# Mutating a minibinder against a DUF2019 domain-containing protein

## The starting design

The starting design is a helical minibinder of 75 residues, set against a DUF2019 domain-containing protein from Actinomycetes. Every structure and every verdict on binding here comes from computation, not measurement.

Target sequence: MTSSVPPDVPALIERYEALAVAWDTEAVAKRANKIFDQLHAIALHLRPDAEGRKRLEALLAHPNRGVRLKAAGDCLAWASPAAVSALEELVTPRGRHSLSAETTLQEFRAGRMSVDW

Starting binder sequence: SLAERLEELLASYRPESAPASIVHEVVAAAPQVELSPESRRRLRRLLRANPERTRRILRLFPSARDFVEEVRALR

Co-folded model of the target and the binder:
Amino acid sequence: MTSSVPPDVPALIERYEALAVAWDTEAVAKRANKIFDQLHAIALHLRPDAEGRKRLEALLAHPNRGVRLKAAGDCLAWASPAAVSALEELVTPRGRHSLSAETTLQEFRAGRMSVDW
Amino acid sequence: SLAERLEELLASYRPESAPASIVHEVVAAAPQVELSPESRRRLRRLLRANPERTRRILRLFPSARDFVEEVRALR
Repeated sequence: MTSSVPPDVPALIERYEALAVAWDTEAVAKRANKIFDQLHAIALHLRPDAEGRKRLEALLAHPNRGVRLKAAGDCLAWASPAAVSALEELVTPRGRHSLSAETTLQEFRAGRMSVDW
Repeated sequence: SLAERLEELLASYRPESAPASIVHEVVAAAPQVELSPESRRRLRRLLRANPERTRRILRLFPSARDFVEEVRALR
């Protein structure tokens, strides 16, 4: 649902969720790269907005582990304690995205992760 | 262990058909572990099959850049 003004936060979150689900299983490199760029652009738009941050943090409880990983990574831009907790929950029990979650926590805690790009 | 899980992921997917999220997971974790020579060769293939994907991951984890470049340059 596109209008002549920038999409509102609820519409952006719906798009982010759909893209993150698609990102989780997309095997075609060109499509996956486009999805990654679109997710990043949405996160940049939501990051400065209090409602946007709250809505992204709601995705930390999403049933799809890939959505939780992407949302957690984006919520680290404001050092979200909920994002850290979500990443810890992805590490144990071990499963899809556990390695990424563990690496993300290690890099974030060491100050090596680029969270503001 | 982290190394065992990473080697399992590398063995489970062909470079040309690995989901982007798996490429992300492998590239992000690989600098932190010592991989067998075979697994390093599989990683090289994965990196060479996914250059744009790798570039995007390195924006997130810039500390992995030197490792990734070393692996891609393997003879």

Binder helix 2 runs through the middle of the interface. Its S21 and H24 lie against target W23, its E25 hydrogen-bonds to the backbone of target S98, L99 and S100, and its A28 meets target T103. From helix 1, binder L2, R5 and L6 gather around target L99. In helix 4, binder R53 and R56 rest on target F36, while binder residues 59 to 63 reach target T104, E107 and the loop from R112 to W117.

Each mutant is built on, and compared with, the best design so far, called the working design. All mutations are in the binder.

## L6Y and P62E

The double mutant L6Y/P62E is a far poorer predicted binder. Originally L6 touches target L99 and P62 touches target S114, but the mutant cannot be placed reliably. Tyrosine may crowd the first site, or losing proline may loosen the start of helix 5; the two effects cannot be separated.

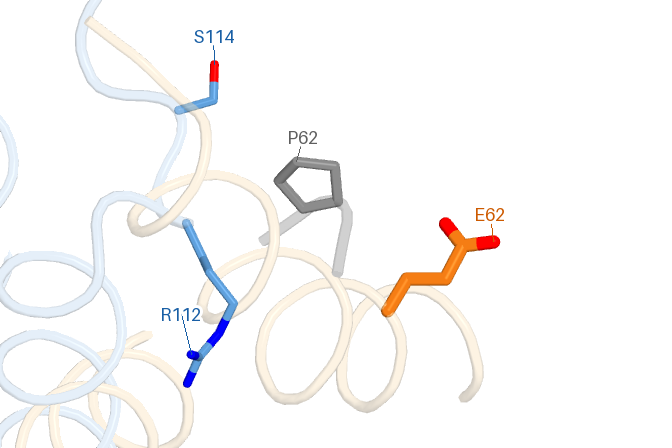
P62E, overlaid on the earlier pose near target R112 and S114, with the old side chain gray, the new one orange and target residues blue. The close-ups each come from a single predicted structure, whose polar contacts are dashed; the text goes by what most predictions agree on, which may be fewer bonds.

## E25W

E25W is predicted to be strongly deleterious. Glutamate hydrogen-bonds to the target backbone from S98 to S100, whereas tryptophan yields no dependable pose. A carboxylate suits the exposed amide groups at the start of a helix, and a bulky indole probably cannot take its place.

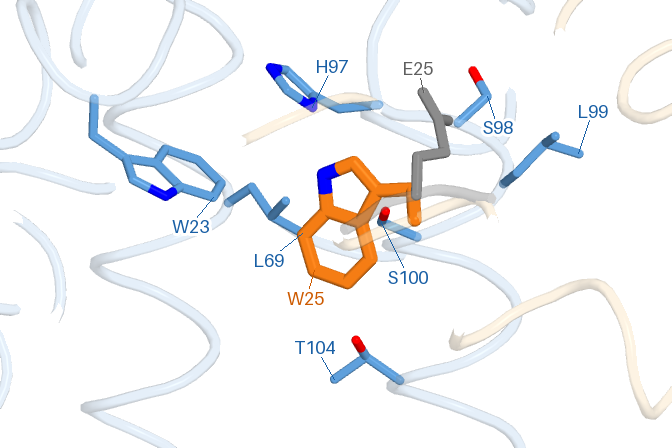
E25W, overlaid on the earlier pose, with target residues including H97, S98, L99 and S100.

## A28N

With A28N, the design is predicted to bind more weakly. Alanine sits against target T103, and the mutant's placement is uncertain. A larger, polar side chain may fit poorly where the two helices approach each other.

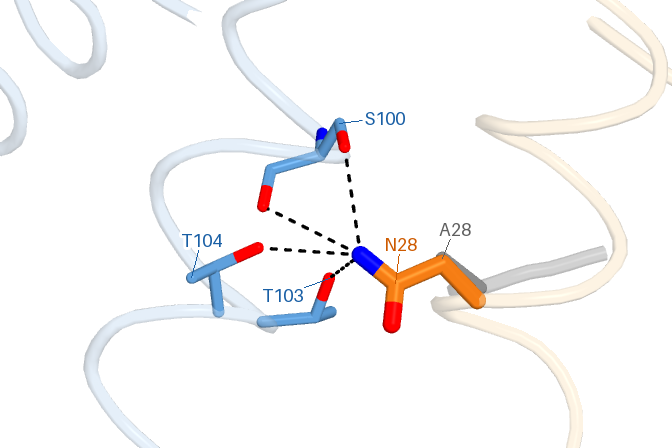
A28N beside target S100, T103 and T104.

## S63R

S63R scores below the working design. Serine hydrogen-bonds to target E107 and touches target R112; with arginine, no trustworthy arrangement emerges. Although arginine could in principle pair with the glutamate, its length and the nearby positive charge may count against it.

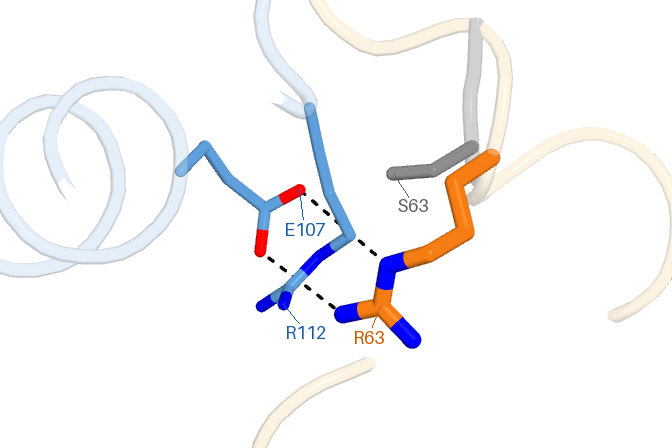
S63R with target E107 and R112.

## R56M

The R56M mutant is a poorer predicted binder. Arginine lies along target N33 and F36 and forms a salt bridge with target D37. The mutant's contacts are uncertain, but methionine has no charge to offer, so losing that bridge is a likely cost.

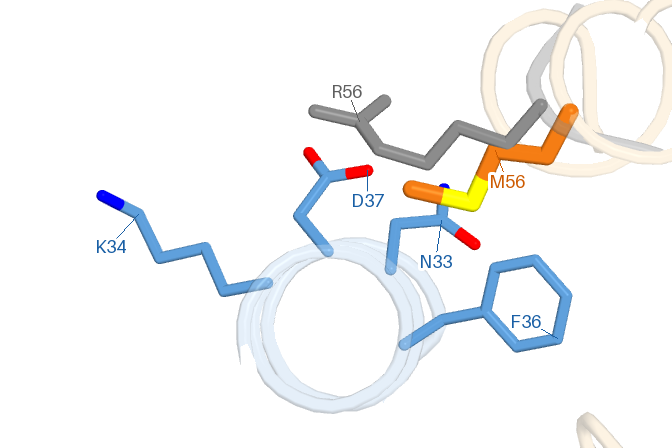
R56M near target N33, K34, F36 and D37.

## E25N

E25N is predicted to be deleterious. The complex no longer settles into a reliable pose. Asparagine is polar but shorter than glutamate and uncharged, so it probably cannot reproduce the hydrogen bonds to the backbone of target S98 to S100.

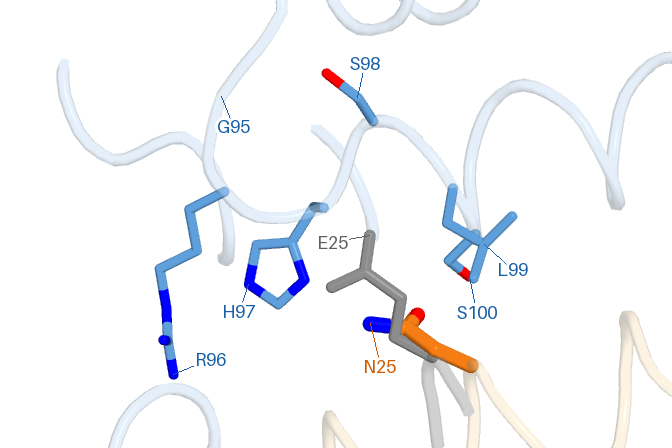
E25N beside the target stretch from G95 to S100.

## S63D

S63D scores far below the working design. It puts a negative charge where serine hydrogen-bonds to target E107, and the binder's position becomes unclear. Repulsion is a plausible cause. Since arginine also fares poorly, this site seems to prefer a small, neutral hydrogen-bonding group.

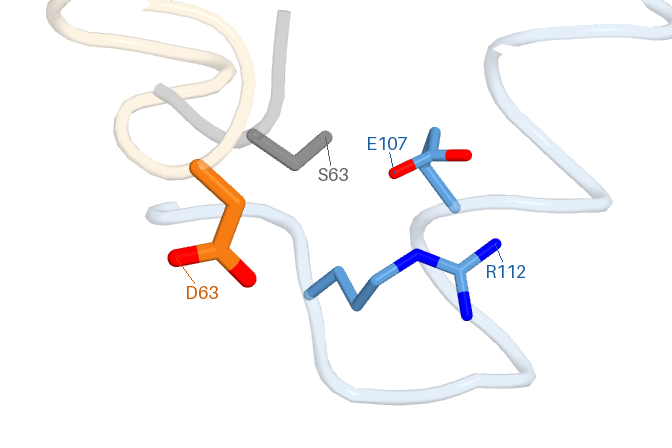
S63D with target E107 and R112.

## R5D and R53F

Together, R5D and R53F make a far better predicted binder. Binder R5 sits close to the like charge of target R94; D5 forms a salt bridge with it instead and still touches target L99. F53 keeps the old contact with target F36 and adds a backbone hydrogen bond to target N33, while binder I57 now also meets target F36.

Turning repulsion into attraction and bringing two aromatic rings together could both help, and neither mutation is tested alone. Both are carried forward in the new working design.

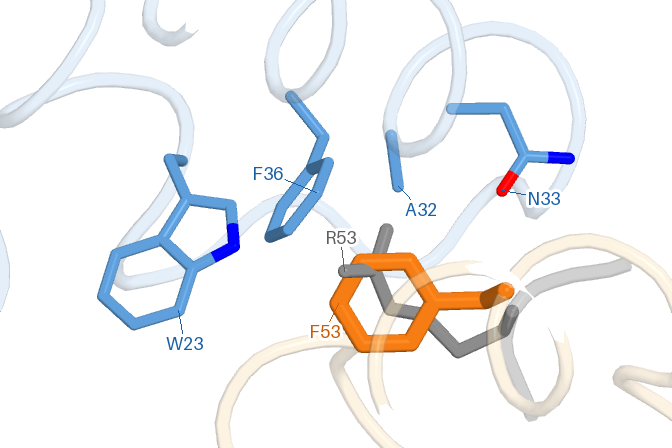
R53F among target W23, A32, N33 and F36.

## F61Y

The F61Y mutant is predicted to bind more weakly. Phenylalanine nestles among target T104, E107 and M113. Tyrosine keeps the latter two contacts and hydrogen-bonds to the threonine, but that bond may not repay the cost of accommodating a hydroxyl and stripping it of water.

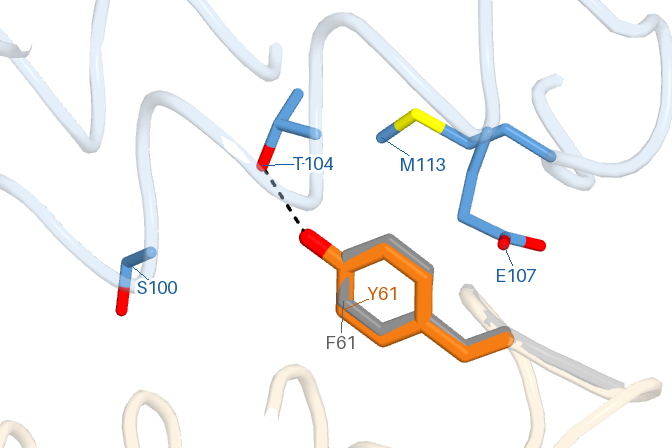
F61Y with target S100, T104, E107 and M113.

## P19Y

P19Y is predicted to be highly deleterious. Proline, in the loop before helix 2, touches target T25, and tyrosine reaches target A27 as well. Elsewhere, however, binder Q32 loses its hydrogen bond to target Q106, and binder I57 leaves target F36. The local gain seems to come with a shift in how the whole binder sits.

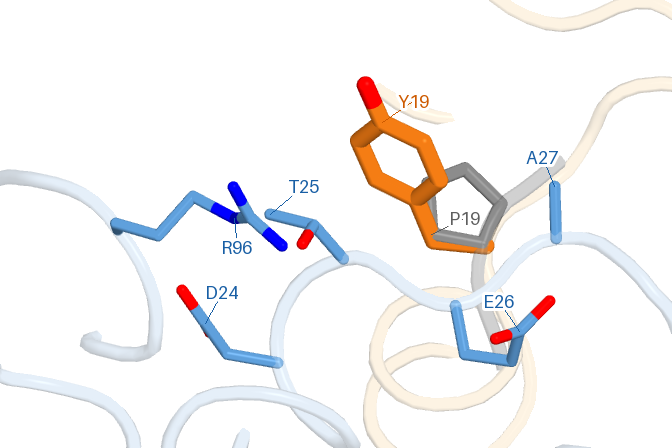
P19Y near target D24 to A27 and R96.

## L9Q

L9Q gives a poorer predicted binder. Both side chains only graze target L99. Binder Q32 switches its hydrogen bond from target Q106 to E107, and binder S63 gains contact with target R112, but these changes do not explain the result. Leucine may matter for the binder's own packing.

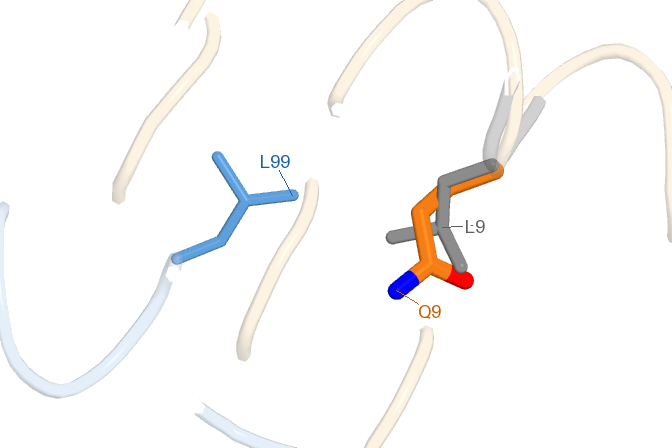
L9Q and target L99.

## P19W and F61R

Combined, P19W and F61R score far below the working design. P19 ordinarily meets target T25, and F61 meets target T104, E107 and M113; the mutant has no well-defined placement. Either a bulky ring in the loop or a charge in the phenylalanine's site could be responsible.

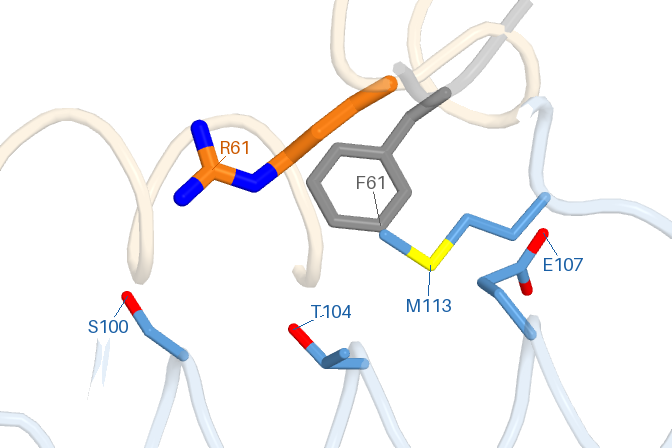
F61R, overlaid on the earlier pose, with target S100, T104, E107 and M113.

## I57F

With I57F, the binder is predicted to bind more weakly. Isoleucine touches target F36, whereas phenylalanine makes no consistent target contact. Binder F53 also loses its contacts with target N33 and F36, and binder H24 parts from target W23. The larger ring appears to disturb the surrounding fit.

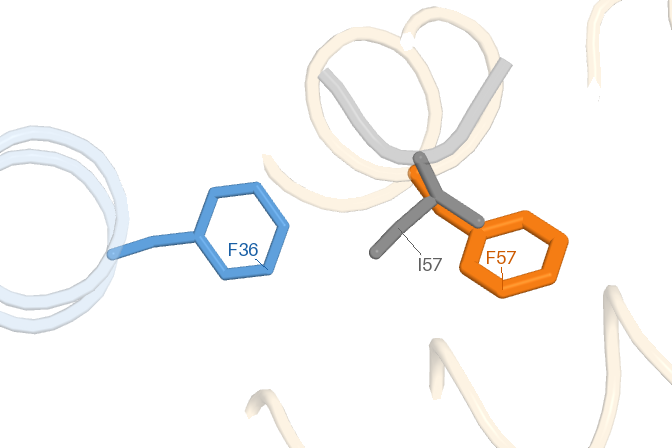
I57F and target F36.

## S21R

The S21R mutant is a much poorer predicted binder. Serine rests against target W23 and D24, hydrogen-bonding to the backbone of the latter and to target R96. Arginine leaves the pose unresolved, perhaps because it brings a second positive charge close to that target arginine.

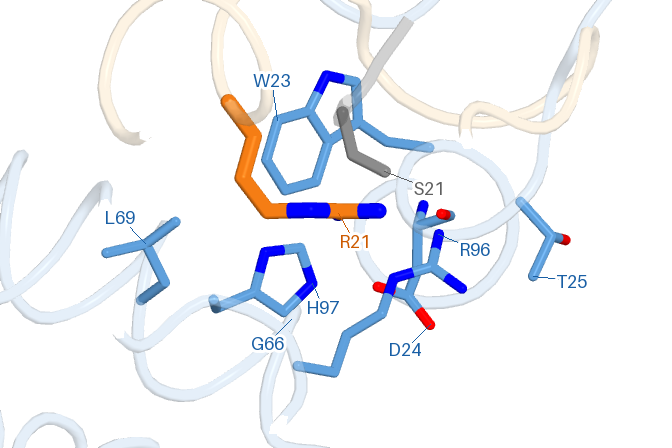
S21R, overlaid on the earlier pose, with target residues including W23, D24, R96 and H97.

## F61S

F61S is predicted to bind far more weakly. The ring that fills the space among target T104, E107 and M113 is gone, and no convincing pose remains. Together with the tyrosine result, this suggests that the site needs both bulk and nonpolar character.

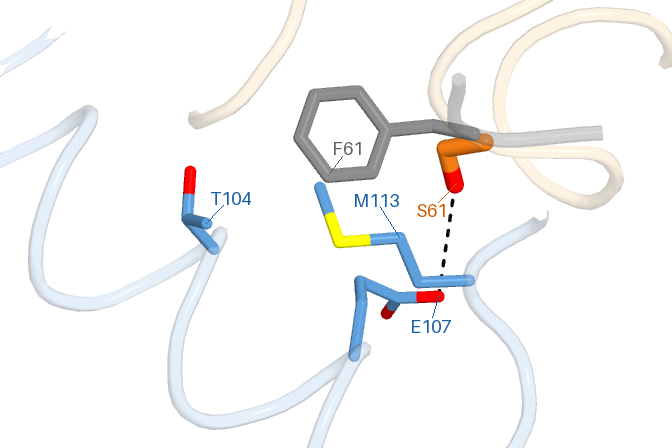
F61S with target T104, E107 and M113.

## L2R

L2R is predicted to be beneficial. Leucine touches only target L99. Arginine keeps that contact and adds a salt bridge with target E102 and a hydrogen bond to target Q106. Its aliphatic stem apparently stands in for leucine while its charged tip reaches new partners. Binder Q32 also gains a hydrogen bond to target E107, and binder L60 meets target F36. L2R joins the working design.

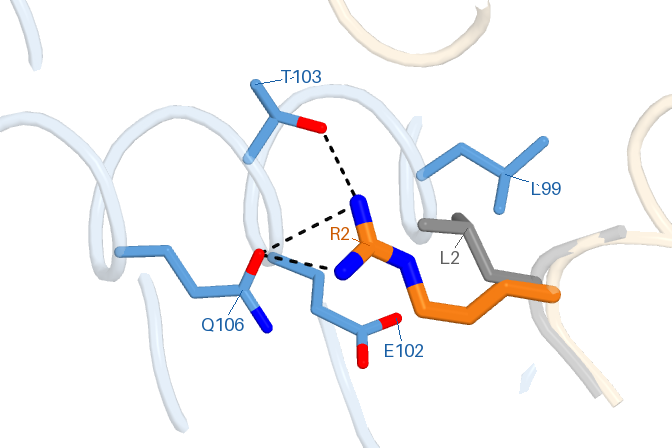
L2R with target L99, E102, T103 and Q106.

## L60Q

L60Q is predicted to be neutral. Glutamine trades contact with target F36 for M113, while keeping the contact with target W117 and the backbone-to-backbone hydrogen bond with target S114. That bond needs no particular side chain, which may explain the tolerance. Elsewhere, gains at target D24 and D37 accompany a loss at target T103. The working design retains leucine.

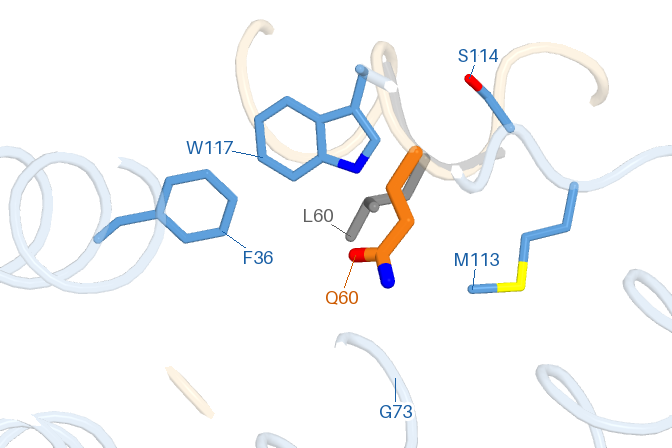
L60Q with target residues including F36, M113, S114 and W117.

## S21W

The S21W mutant is predicted to bind more tightly. Tryptophan gives up serine's hydrogen bonds and lies against target R96 and H97, whose flat groups plausibly suit an indole. Size alone is therefore unlikely to explain the arginine result at this position.

Nearby, binder P19 moves from target T25 to A27, and binder A20 and V23 meet target A29. Binder E25 loses its packing against target S100, as does binder F53 against target F36. S21W is carried forward.

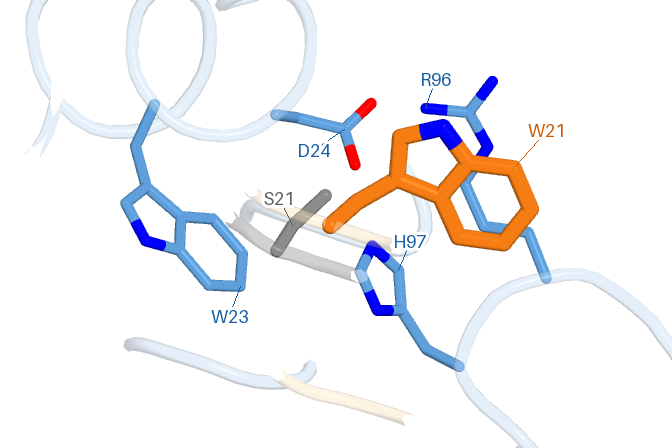
S21W among target W23, D24, R96 and H97.

## E7D

E7D scores about level with the working design. Neither acid makes a lasting target contact, so shortening the side chain while keeping its charge probably matters little. Binder A18 gains a backbone hydrogen bond with target A29, while binder L6 loses touch with target L99. The mutation is not kept.

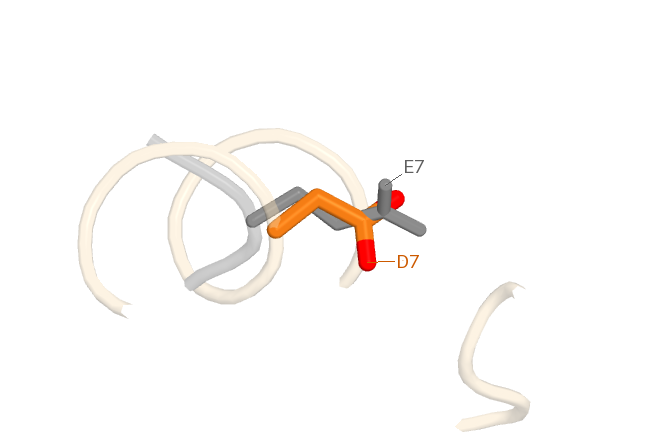
E7D, with no target residue near enough to be drawn.

## The final design

The best design overall carries L2R, R5D, S21W and R53F. It is a far better predicted binder than the starting design, and its interface is modelled with confidence.

Final binder sequence: SRAEDLEELLASYRPESAPAWIVHEVVAAAPQVELSPESRRRLRRLLRANPEFTRRILRLFPSARDFVEEVRALR

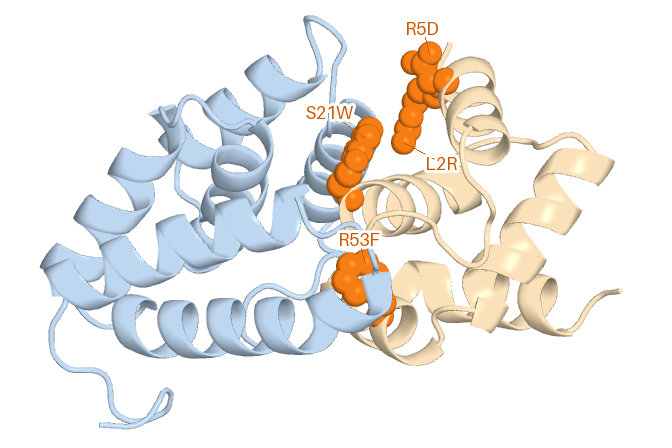
The final complex, with the target pale blue, the binder pale orange and the side chains from L2R, R5D, S21W and R53F as orange spheres.

## What this target wants from a binder

The predictions favor nonpolar contact around target L99, bordered by complementary charges: binder R2 facing target E102, and binder D5 facing target R94. On helix 2, they favor tryptophan at binder position 21 against target R96 and H97, glutamate at 25 for the target backbone around L99, and a small residue at 28 against target T103.

Near target N33, F36 and D37, the preferred binder has F53, I57 and a positive charge at 56, although the predicted benefit of F53 is seen only together with D5. Farther along, the predictions favor phenylalanine at binder position 61 against target T104 and M113, and a small, neutral hydrogen-bonding residue at 63 for target E107. Binder positions 7 and 60 tolerate the substitutions tried.

The predictions argue against like charges facing each other, large rings at binder positions 19, 25 and 57, and more polar replacements for binder L9 and F61. An added contact alone does not ensure better predicted binding, because the rest of the interface has to accommodate it.